Biochemist: The target is the cation efflux protein cytoplasmic domain-containing protein from malvids.

Target sequence: MMDLQESLKESVAHNSNIYVEESDIEAIVHNIFSSKFPQKMVVERITPHLLQGKILLEIEVSMPPDTLIRDAMKVAEAAEKEILKAASNIFQVSLHLRLGRPLP

Starting minibinder: MSKEEIEKEALEAIEEVVEIFKKRPKKSNFIYRFEYEIKGLEIEFYIDLDKKSLRVGFKGPAEYSEALEKLKKEFEKLLKQ

In silico complex, binder last:
């Protein structure tokens, strides 16, 4: 476990005053993906984990088969940024991105 | 797609992910998984920007086993550069 003083130093620039209830997280995530990333991905699953009063958020996403790897990685960073901006009590977003050319 | 084309595409995906990963700075608590499928061959990239580490896993038919070992060695070479 990180020292409390060190944890506070790391989170100062990251913390906002937007506390989000766990029950509201799915709506917030769907809103971000539908408004900021339309037609590029489908959110398959959203799983919040409550860890010591903060939330680790797991999100499974599938992308169109013709999505370029560089674009997928940019979307991952942009999506993570938007989610952390929307809720101060989410400390980590774990994105699971699926793309490529599956079997027919 | 021929087996050769699948292997070439897999190597190109690995090269692109490694290139992008090397350009990204460390980022606290940013860890993501990136699954790429090519006609039954699955490549999983485990990207931890907090520790600045990249791992790769392969899953596919047994007939690809030698090609996958070659791809893993190429990945490790690319990551060291």
């Amino acid at each position: 476990m990180m020292d409390l003083q060190e944890s506070l130093k790391e989170s100062v620039a990251h913390n906002s005053n937007i506390y989000v209830e766990e029950s509201d997280i799915e709506a917030i995530v769907h809103n971000i993906f539908s408004s900021k990333f339309p037609q590029k991905m489908v959110v398959e699953r959203i799983t919040p984990h409550l860890l010591q009063g903060k939330i680790l958020l797991e999100i499974e996403v599938s992308m169109p088969p013709d999505t370029l790897i560089r674009d997928a990685m940019k979307v991952a960073e942009a999506a993570e940024k938007e989610i952390l901006k929307a809720a101060s009590n989410i400390f980590q977003v774990s994105l699971h991105l699926r793309l490529g050319r599956p079997l027919p | 797609m021929s087996k050769e084309e699948i292997e070439k595409e897999a190597l190109e995906a690995i090269e692109e992910v490694v290139e992008i990963f090397k350009k990204r700075p460390k980022k606290s608590n940013f860890i993501y998984r990136f699954e790429y499928e090519i006609k039954g061959l699955e490549i999983e990239f485990y990207i931890d920007l907090d520790k600045k580490s990249l791992r790769v896993g392969f899953k596919g038919p047994a007939e690809y086993s030698e090609a996958l070992e070659k791809l893993k060695k190429e990945f490790e070479k690319l990551l060291k550069q």

Every structure and binding effect discussed here comes from prediction, not measurement.

Binder Ile31, on the first strand, only grazes target Gln92 through Leu95. Would Ile31→Val tighten or loosen the grip?

Structural biologist: Neither, by prediction. Valine grazes the same stretch, so the missing methyl group probably contributes little. The starting design remains the current lead.

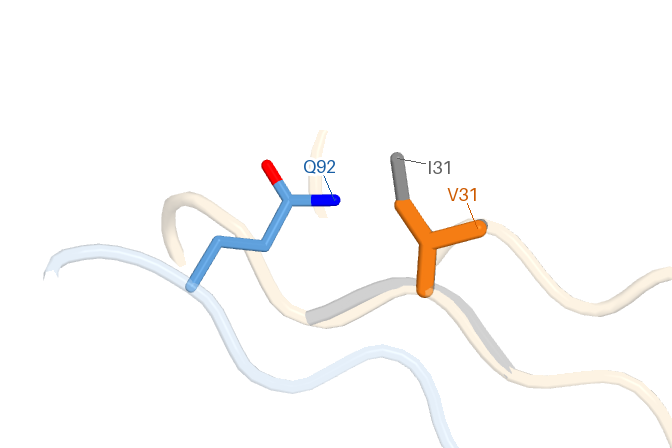
Binder Ile31→Val beside target Gln92, with the old side chain gray, the new one orange and target residues blue. Only one of the repeated predictions is pictured each time, with dashes for its possible hydrogen bonds; some don't hold up in repeat predictions, and the text doesn't count them.

Biochemist: Binder loop residue Arg24 forms a salt bridge with target Glu77, and packs against Met73 while hydrogen-bonding to its backbone. Does Arg24→Glu reduce the hold?

Structural biologist: Yes, the predicted hold is reduced. Glutamate finds no lasting contact, and binder Lys27 loses its salt bridge to target Glu80. This acidic patch likely repels another negative charge.

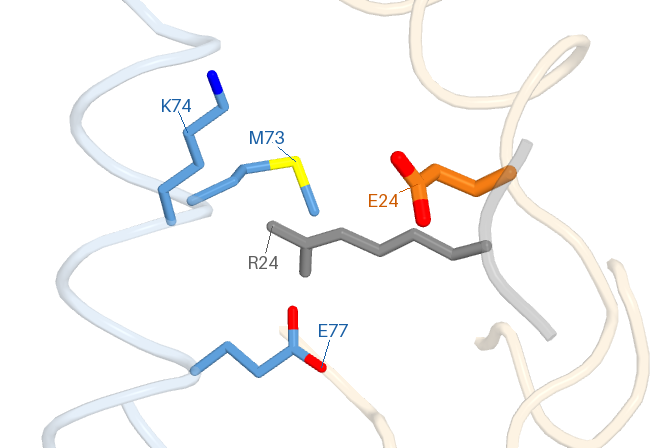
Binder Arg24→Glu with target Met73, Lys74 and Glu77.

Biochemist: Glu16, on the binder's first helix, rests against target Ile69 and engages Arg70 through a salt bridge and a hydrogen bond to its backbone. Assume Glu16→Trp. Is binding predicted to drop?

Structural biologist: Yes, it's predicted to drop. Tryptophan only brushes target Arg70, and contacts shift as far away as the binder's loop and strand. The bulky ring may fit poorly here.

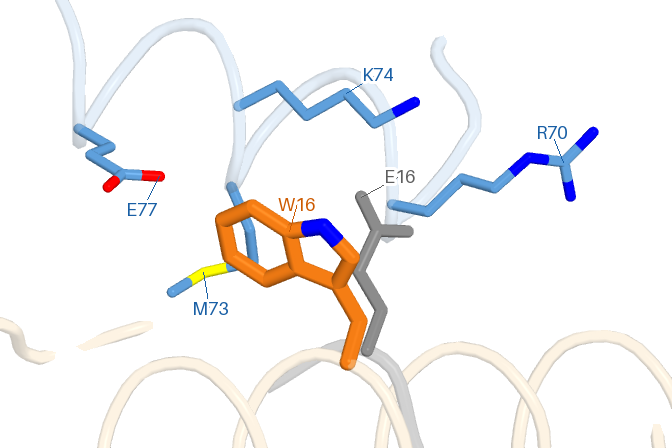
Binder Glu16→Trp, with the old binder laid onto the new pose, near target Arg70, Met73, Lys74 and Glu77.

Biochemist: Phe30, on the binder's first strand, lies against target Glu77 and Glu80. Does Phe30→Trp lose or gain affinity?

Structural biologist: It loses predicted affinity. Tryptophan hydrogen-bonds to target Glu80 but no longer packs against Glu77. The larger ring probably sits less well along this helix.

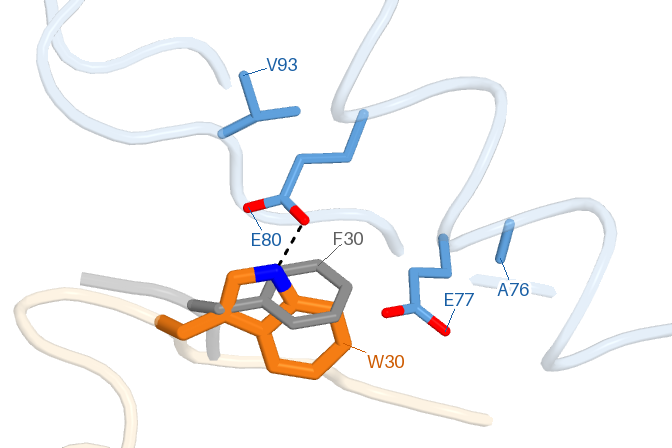
Binder Phe30→Trp with target Ala76, Glu77, Glu80 and Val93.

Biochemist: Binder helix residue Ile20 leans on target Arg70 and Met73. Is the Ile20→Leu candidate a weaker or stronger partner?

Structural biologist: Apparently neither, as modelled. Leucine keeps those contacts and adds target Ile69, suggesting that either hydrophobic shape serves. Ile20 stays.

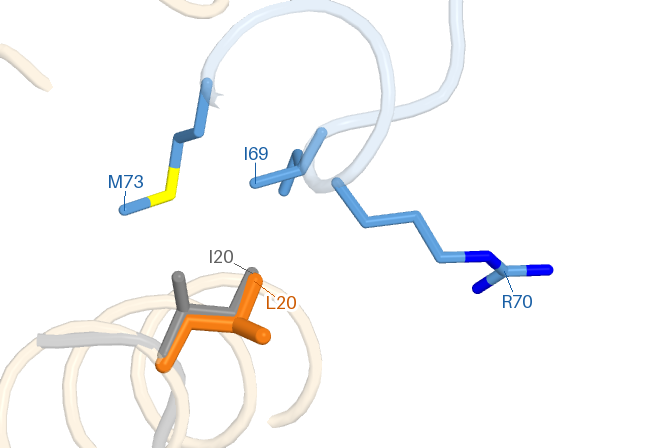
Binder Ile20→Leu with target Ile69, Arg70 and Met73.

Biochemist: Binder Arg33 pairs its strand backbone with target Leu95 and Leu97, while packing against and hydrogen-bonding to His96. Would Arg33→Trp tighten or loosen the grip?

Structural biologist: Neither, the prediction suggests. Tryptophan keeps the pairing and packing, so the lost hydrogen bond to target His96 seems dispensable. Arg33 stays.

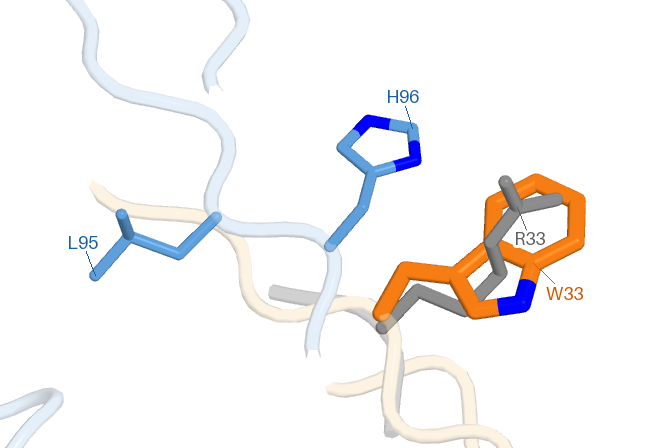
Binder Arg33→Trp with target Leu95 and His96.

Biochemist: Back to binder Ile31, which skims the target's strand. Does Ile31→Tyr reduce the hold?

Structural biologist: No, the computed hold is about the same. Tyrosine merely brushes target Val93, Ser94 and Leu95, so size seems to matter little here. The current lead stands.

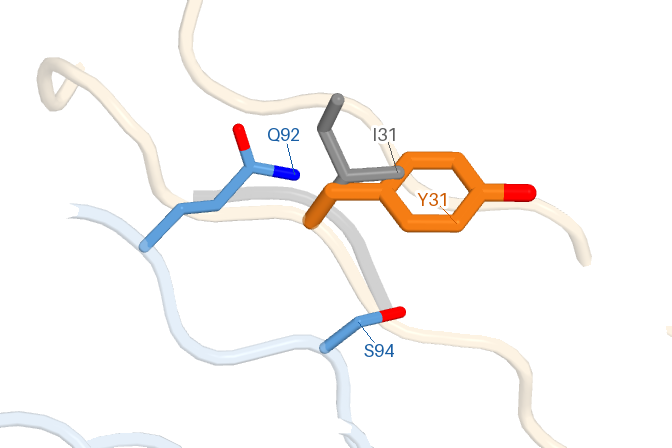
Binder Ile31→Tyr with target Gln92 and Ser94.

Biochemist: Farther along the binder's strand, Glu37 makes backbone hydrogen bonds with target Leu99 and Arg101 and touches Pro102. With Glu37→Asn, is binding predicted to drop?

Structural biologist: No, it's predicted to rise. Asparagine keeps those contacts and adds a hydrogen bond to the backbone of target Leu99. A short amide plausibly suits this exposed backbone. This candidate becomes the current lead.

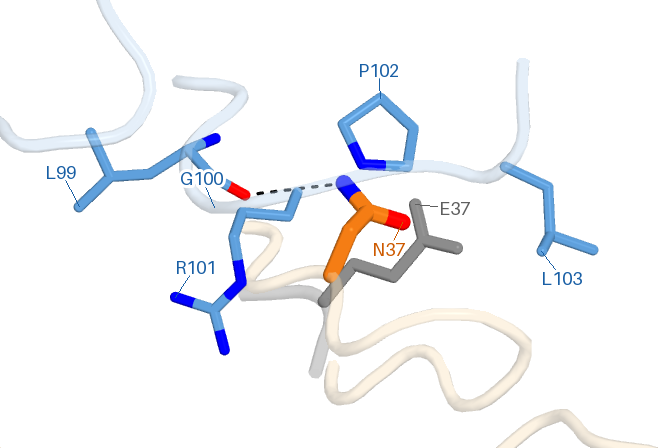
Binder Glu37→Asn with target Leu99, Gly100, Arg101, Pro102 and Leu103.

Biochemist: From that binder Asn37, in contact with target Leu99, Arg101 and Pro102, does Asn37→Lys lose or gain affinity?

Structural biologist: It loses affinity in the prediction. Lysine retains only backbone pairing with target Leu99, and binder Lys39 also unpairs from target Arg101. A positive charge near that arginine may loosen the strand's end.

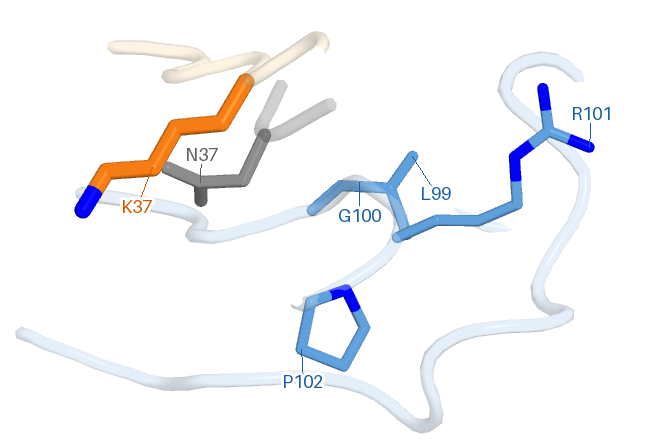
Binder Asn37→Lys with target Leu99, Gly100, Arg101 and Pro102.

Biochemist: Binder helix residue Glu9 has a salt bridge to target Arg101. Does Glu9→Asp make a weaker or stronger partner?

Structural biologist: Weaker, it appears from the model. Aspartate makes no persistent contact, and binder Lys39 loses its pairing with target Arg101. The charge is unchanged, so the shorter reach is the likely problem.

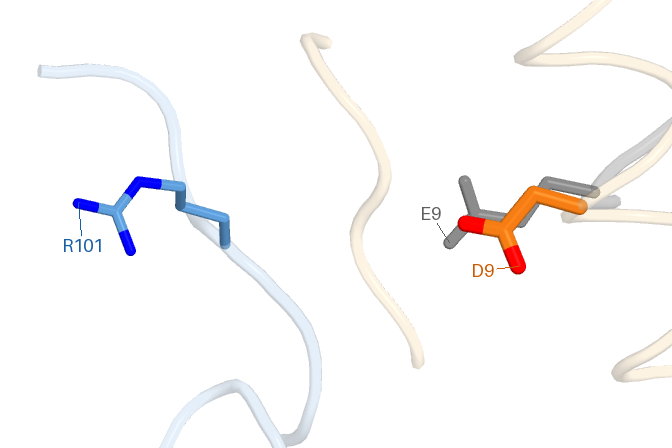
Binder Glu9→Asp with target Arg101.

Biochemist: Binder Phe30 still rests on target Glu77 and Glu80. Would Phe30→Tyr tighten or loosen the grip?

Structural biologist: Loosen it, by prediction. Tyrosine also reaches target Lys81, but binder Lys27 loses its salt bridge to target Glu80. Even an added hydroxyl may disturb this spot.

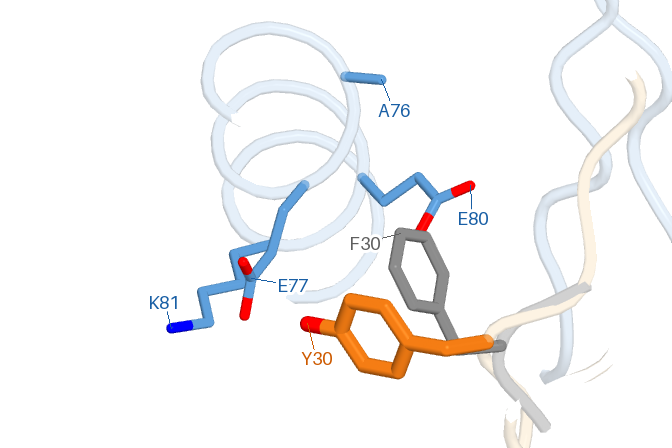
Binder Phe30→Tyr with target Ala76, Glu77, Glu80 and Lys81.

Biochemist: In the current lead, binder Arg33 pairs with target Leu95 and Leu97 and lies against His96. Does Arg33→His reduce the hold?

Structural biologist: Yes, the modelled hold is reduced. Histidine keeps these contacts and even hydrogen-bonds to target His96, though binder Tyr32 slips off target Ala76. The contacts offer no clear explanation.

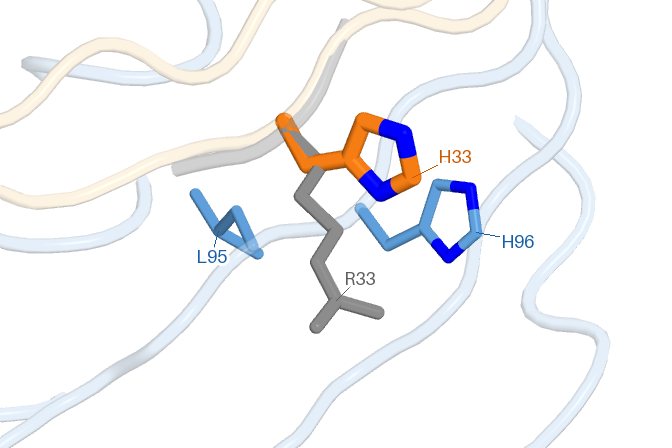
Binder Arg33→His with target Leu95 and His96.

Biochemist: Binder helix residue Ala13 makes only glancing contact with target Ile69. Assume Ala13→Ser. Is binding predicted to drop?

Structural biologist: Yes, predicted to drop. Serine's contact is just as faint, and binder Asn37 leaves target Pro102. That explains little, though serine is generally less favorable in helices.

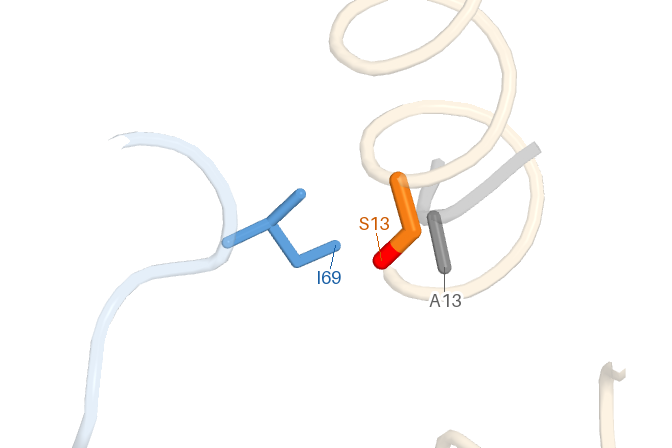
Binder Ala13→Ser with target Ile69.

Biochemist: Binder Arg24 now has just its salt bridge to target Glu77. Does Arg24→Tyr lose or gain affinity?

Structural biologist: It loses computed affinity. Tyrosine packs against target Met73 and Glu77 and hydrogen-bonds to the latter, but that apparently cannot replace a positive charge.

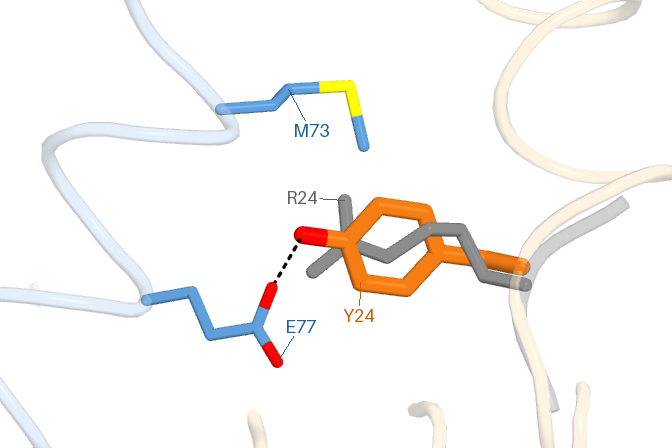
Binder Arg24→Tyr with target Met73 and Glu77.

Biochemist: Binder strand residue Tyr32 sits against target Met73, Ala76 and Leu95. Is the Tyr32→Trp candidate a weaker or stronger partner?

Structural biologist: Stronger, the prediction indicates. Tryptophan covers target Met73, Ala76 and Glu77. The binder's loop also rearranges: Lys27 lets go of target Glu80, Ser28 hydrogen-bonds to it, and Asn29 bonds to the backbone of target Ile90 and Phe91. The broader ring may seat this region better. Trp32 joins Asn37 in the current lead.

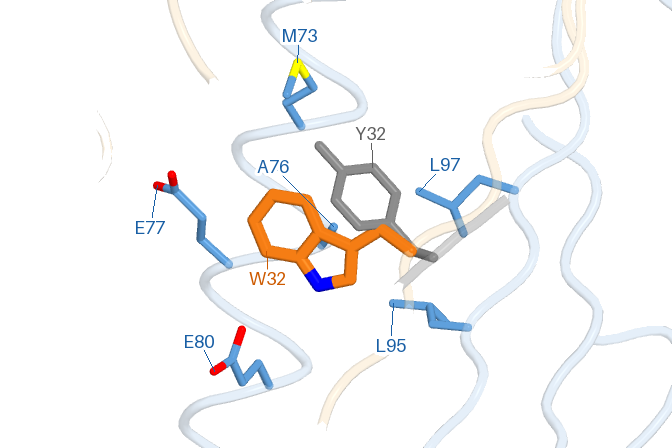
Binder Tyr32→Trp with target Met73, Ala76, Glu77, Glu80, Leu95 and Leu97.

Biochemist: Binder Phe30 now nestles among target Glu80, Ile83, Leu84 and Val93. Would Phe30→Trp tighten or loosen the grip in this setting?

Structural biologist: Loosen it, as modelled. Tryptophan lies against target Glu77 and Glu80, hydrogen-bonding to the latter but leaving the hydrophobic residues. Binder Asn29 loses bonds to target Ile90 and Val93. The ring is probably too large for the pocket.

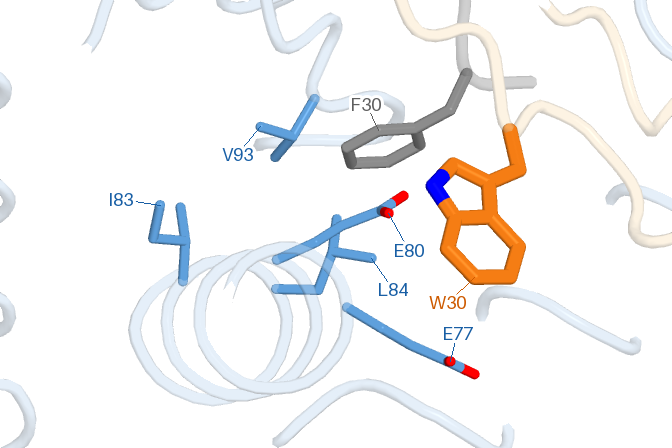
Binder Phe30→Trp with target Glu77, Glu80, Ile83, Leu84 and Val93.

Biochemist: In this lead, binder Arg24 forms salt bridges with target Glu77 and Glu80. Does Arg24→Tyr reduce the hold here?

Structural biologist: Yes, the predicted hold is greatly reduced. Tyrosine packs and hydrogen-bonds with target Glu77 alone, and binder residues 29 to 31 shed contacts. Arginine's charge likely anchors the whole loop.

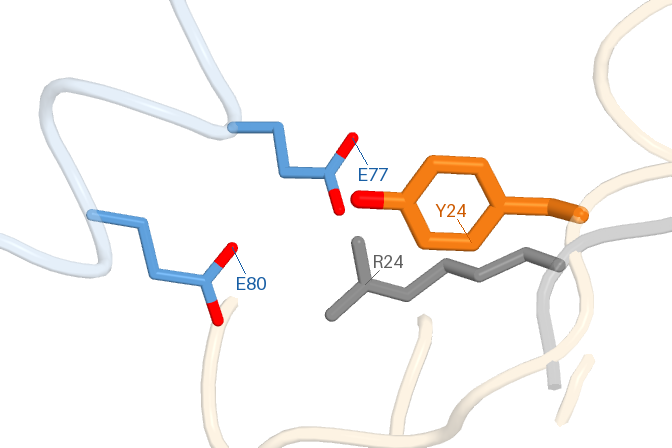
Binder Arg24→Tyr with target Glu77 and Glu80.

Biochemist: Binder strand residue Glu35 pairs with target Leu97 and Leu99, hydrogen-bonds to His96 and lies against Arg98. Given Glu35→Leu, is binding predicted to drop?

Structural biologist: Yes, it's predicted to fall. Only the backbone pairing survives. This polar, basic face of the target's strand presumably prefers a carboxylate to a hydrocarbon.

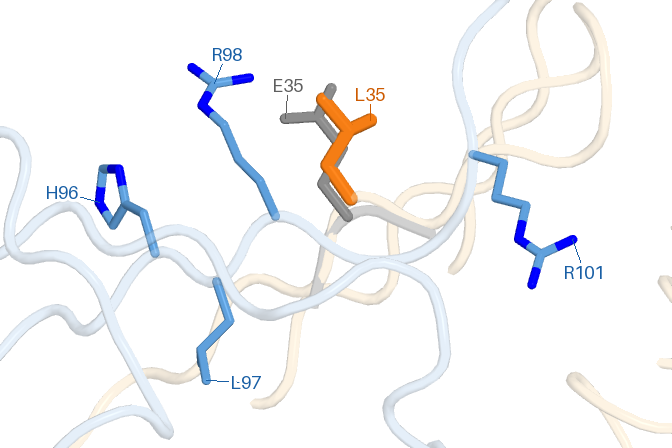
Binder Glu35→Leu with target His96, Leu97, Arg98 and Arg101.

Biochemist: Binder Glu16 packs against target Ile69 and Arg70, with a salt bridge to the arginine. Does Glu16→Ala lose or gain affinity?

Structural biologist: It gains a great deal of predicted affinity. Alanine still touches target Arg70, binder Glu19 takes over the salt bridge, and binder Phe34 packs against target Ile69, although binder Arg24 releases target Glu77. Since tryptophan fared worse here earlier, a small side chain probably lets the helix settle better. This change is kept.

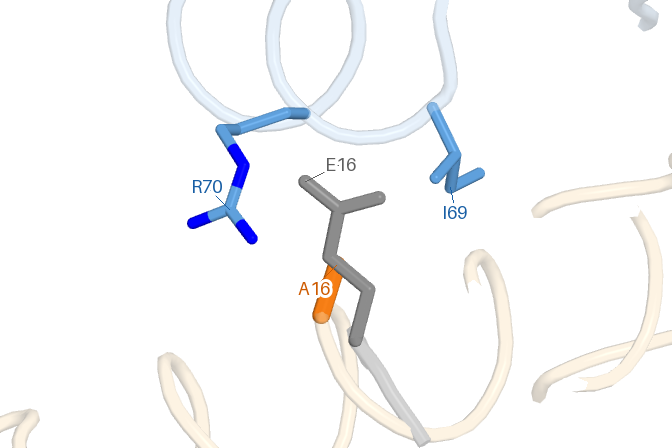
Binder Glu16→Ala with target Ile69 and Arg70.

Biochemist: Which design comes out best overall?

Structural biologist: The one carrying Glu16→Ala/Tyr32→Trp/Glu37→Asn. It is predicted to bind far better than the starting design, with a confidently modelled interface.

Final sequence: MSKEEIEKEALEAIEAVVEIFKKRPKKSNFIWRFEYNIKGLEIEFYIDLDKKSLRVGFKGPAEYSEALEKLKKEFEKLLKQ

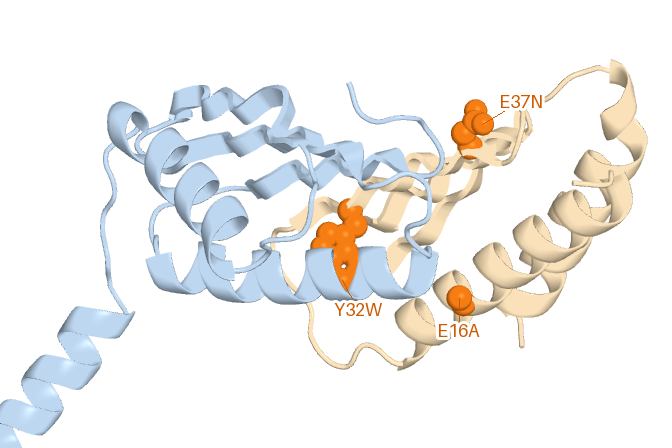
The final complex, with the target pale blue, the binder pale orange and side chains that differ from the start as orange spheres.

Biochemist: What does this target want from a binder?

Structural biologist: The predictions favor a strand, binder residues 29 to 37, that pairs its backbone with target Val93 through Leu99 and lays aromatic rings against the neighboring helix. On the binder, that means phenylalanine at 30 and tryptophan at 32, alongside Phe34, which packs extensively but is never varied. Glutamate at 35 suits target His96 and Arg98, and asparagine does best of the residues tried at 37.

Along the binder's helix, they favor alanine at 13 and 16, hydrophobic residues at 17 and 20 over target Met73, and glutamate at 9 and 19, near target Arg101 and Arg70 respectively. The loop needs arginine at 24, facing the target's acidic patch.

Binder position 31 tolerates valine or tyrosine, 20 accepts leucine, and 33 takes tryptophan but not histidine. The predictions argue against losing the positive charge at 24, enlarging the ring at 30, or placing aspartate at 9, serine at 13, tryptophan at 16, leucine at 35 or lysine at 37. An extra hydrogen bond is no guarantee of better predicted binding, and a salt bridge can be worth giving up when a neighbor can supply it.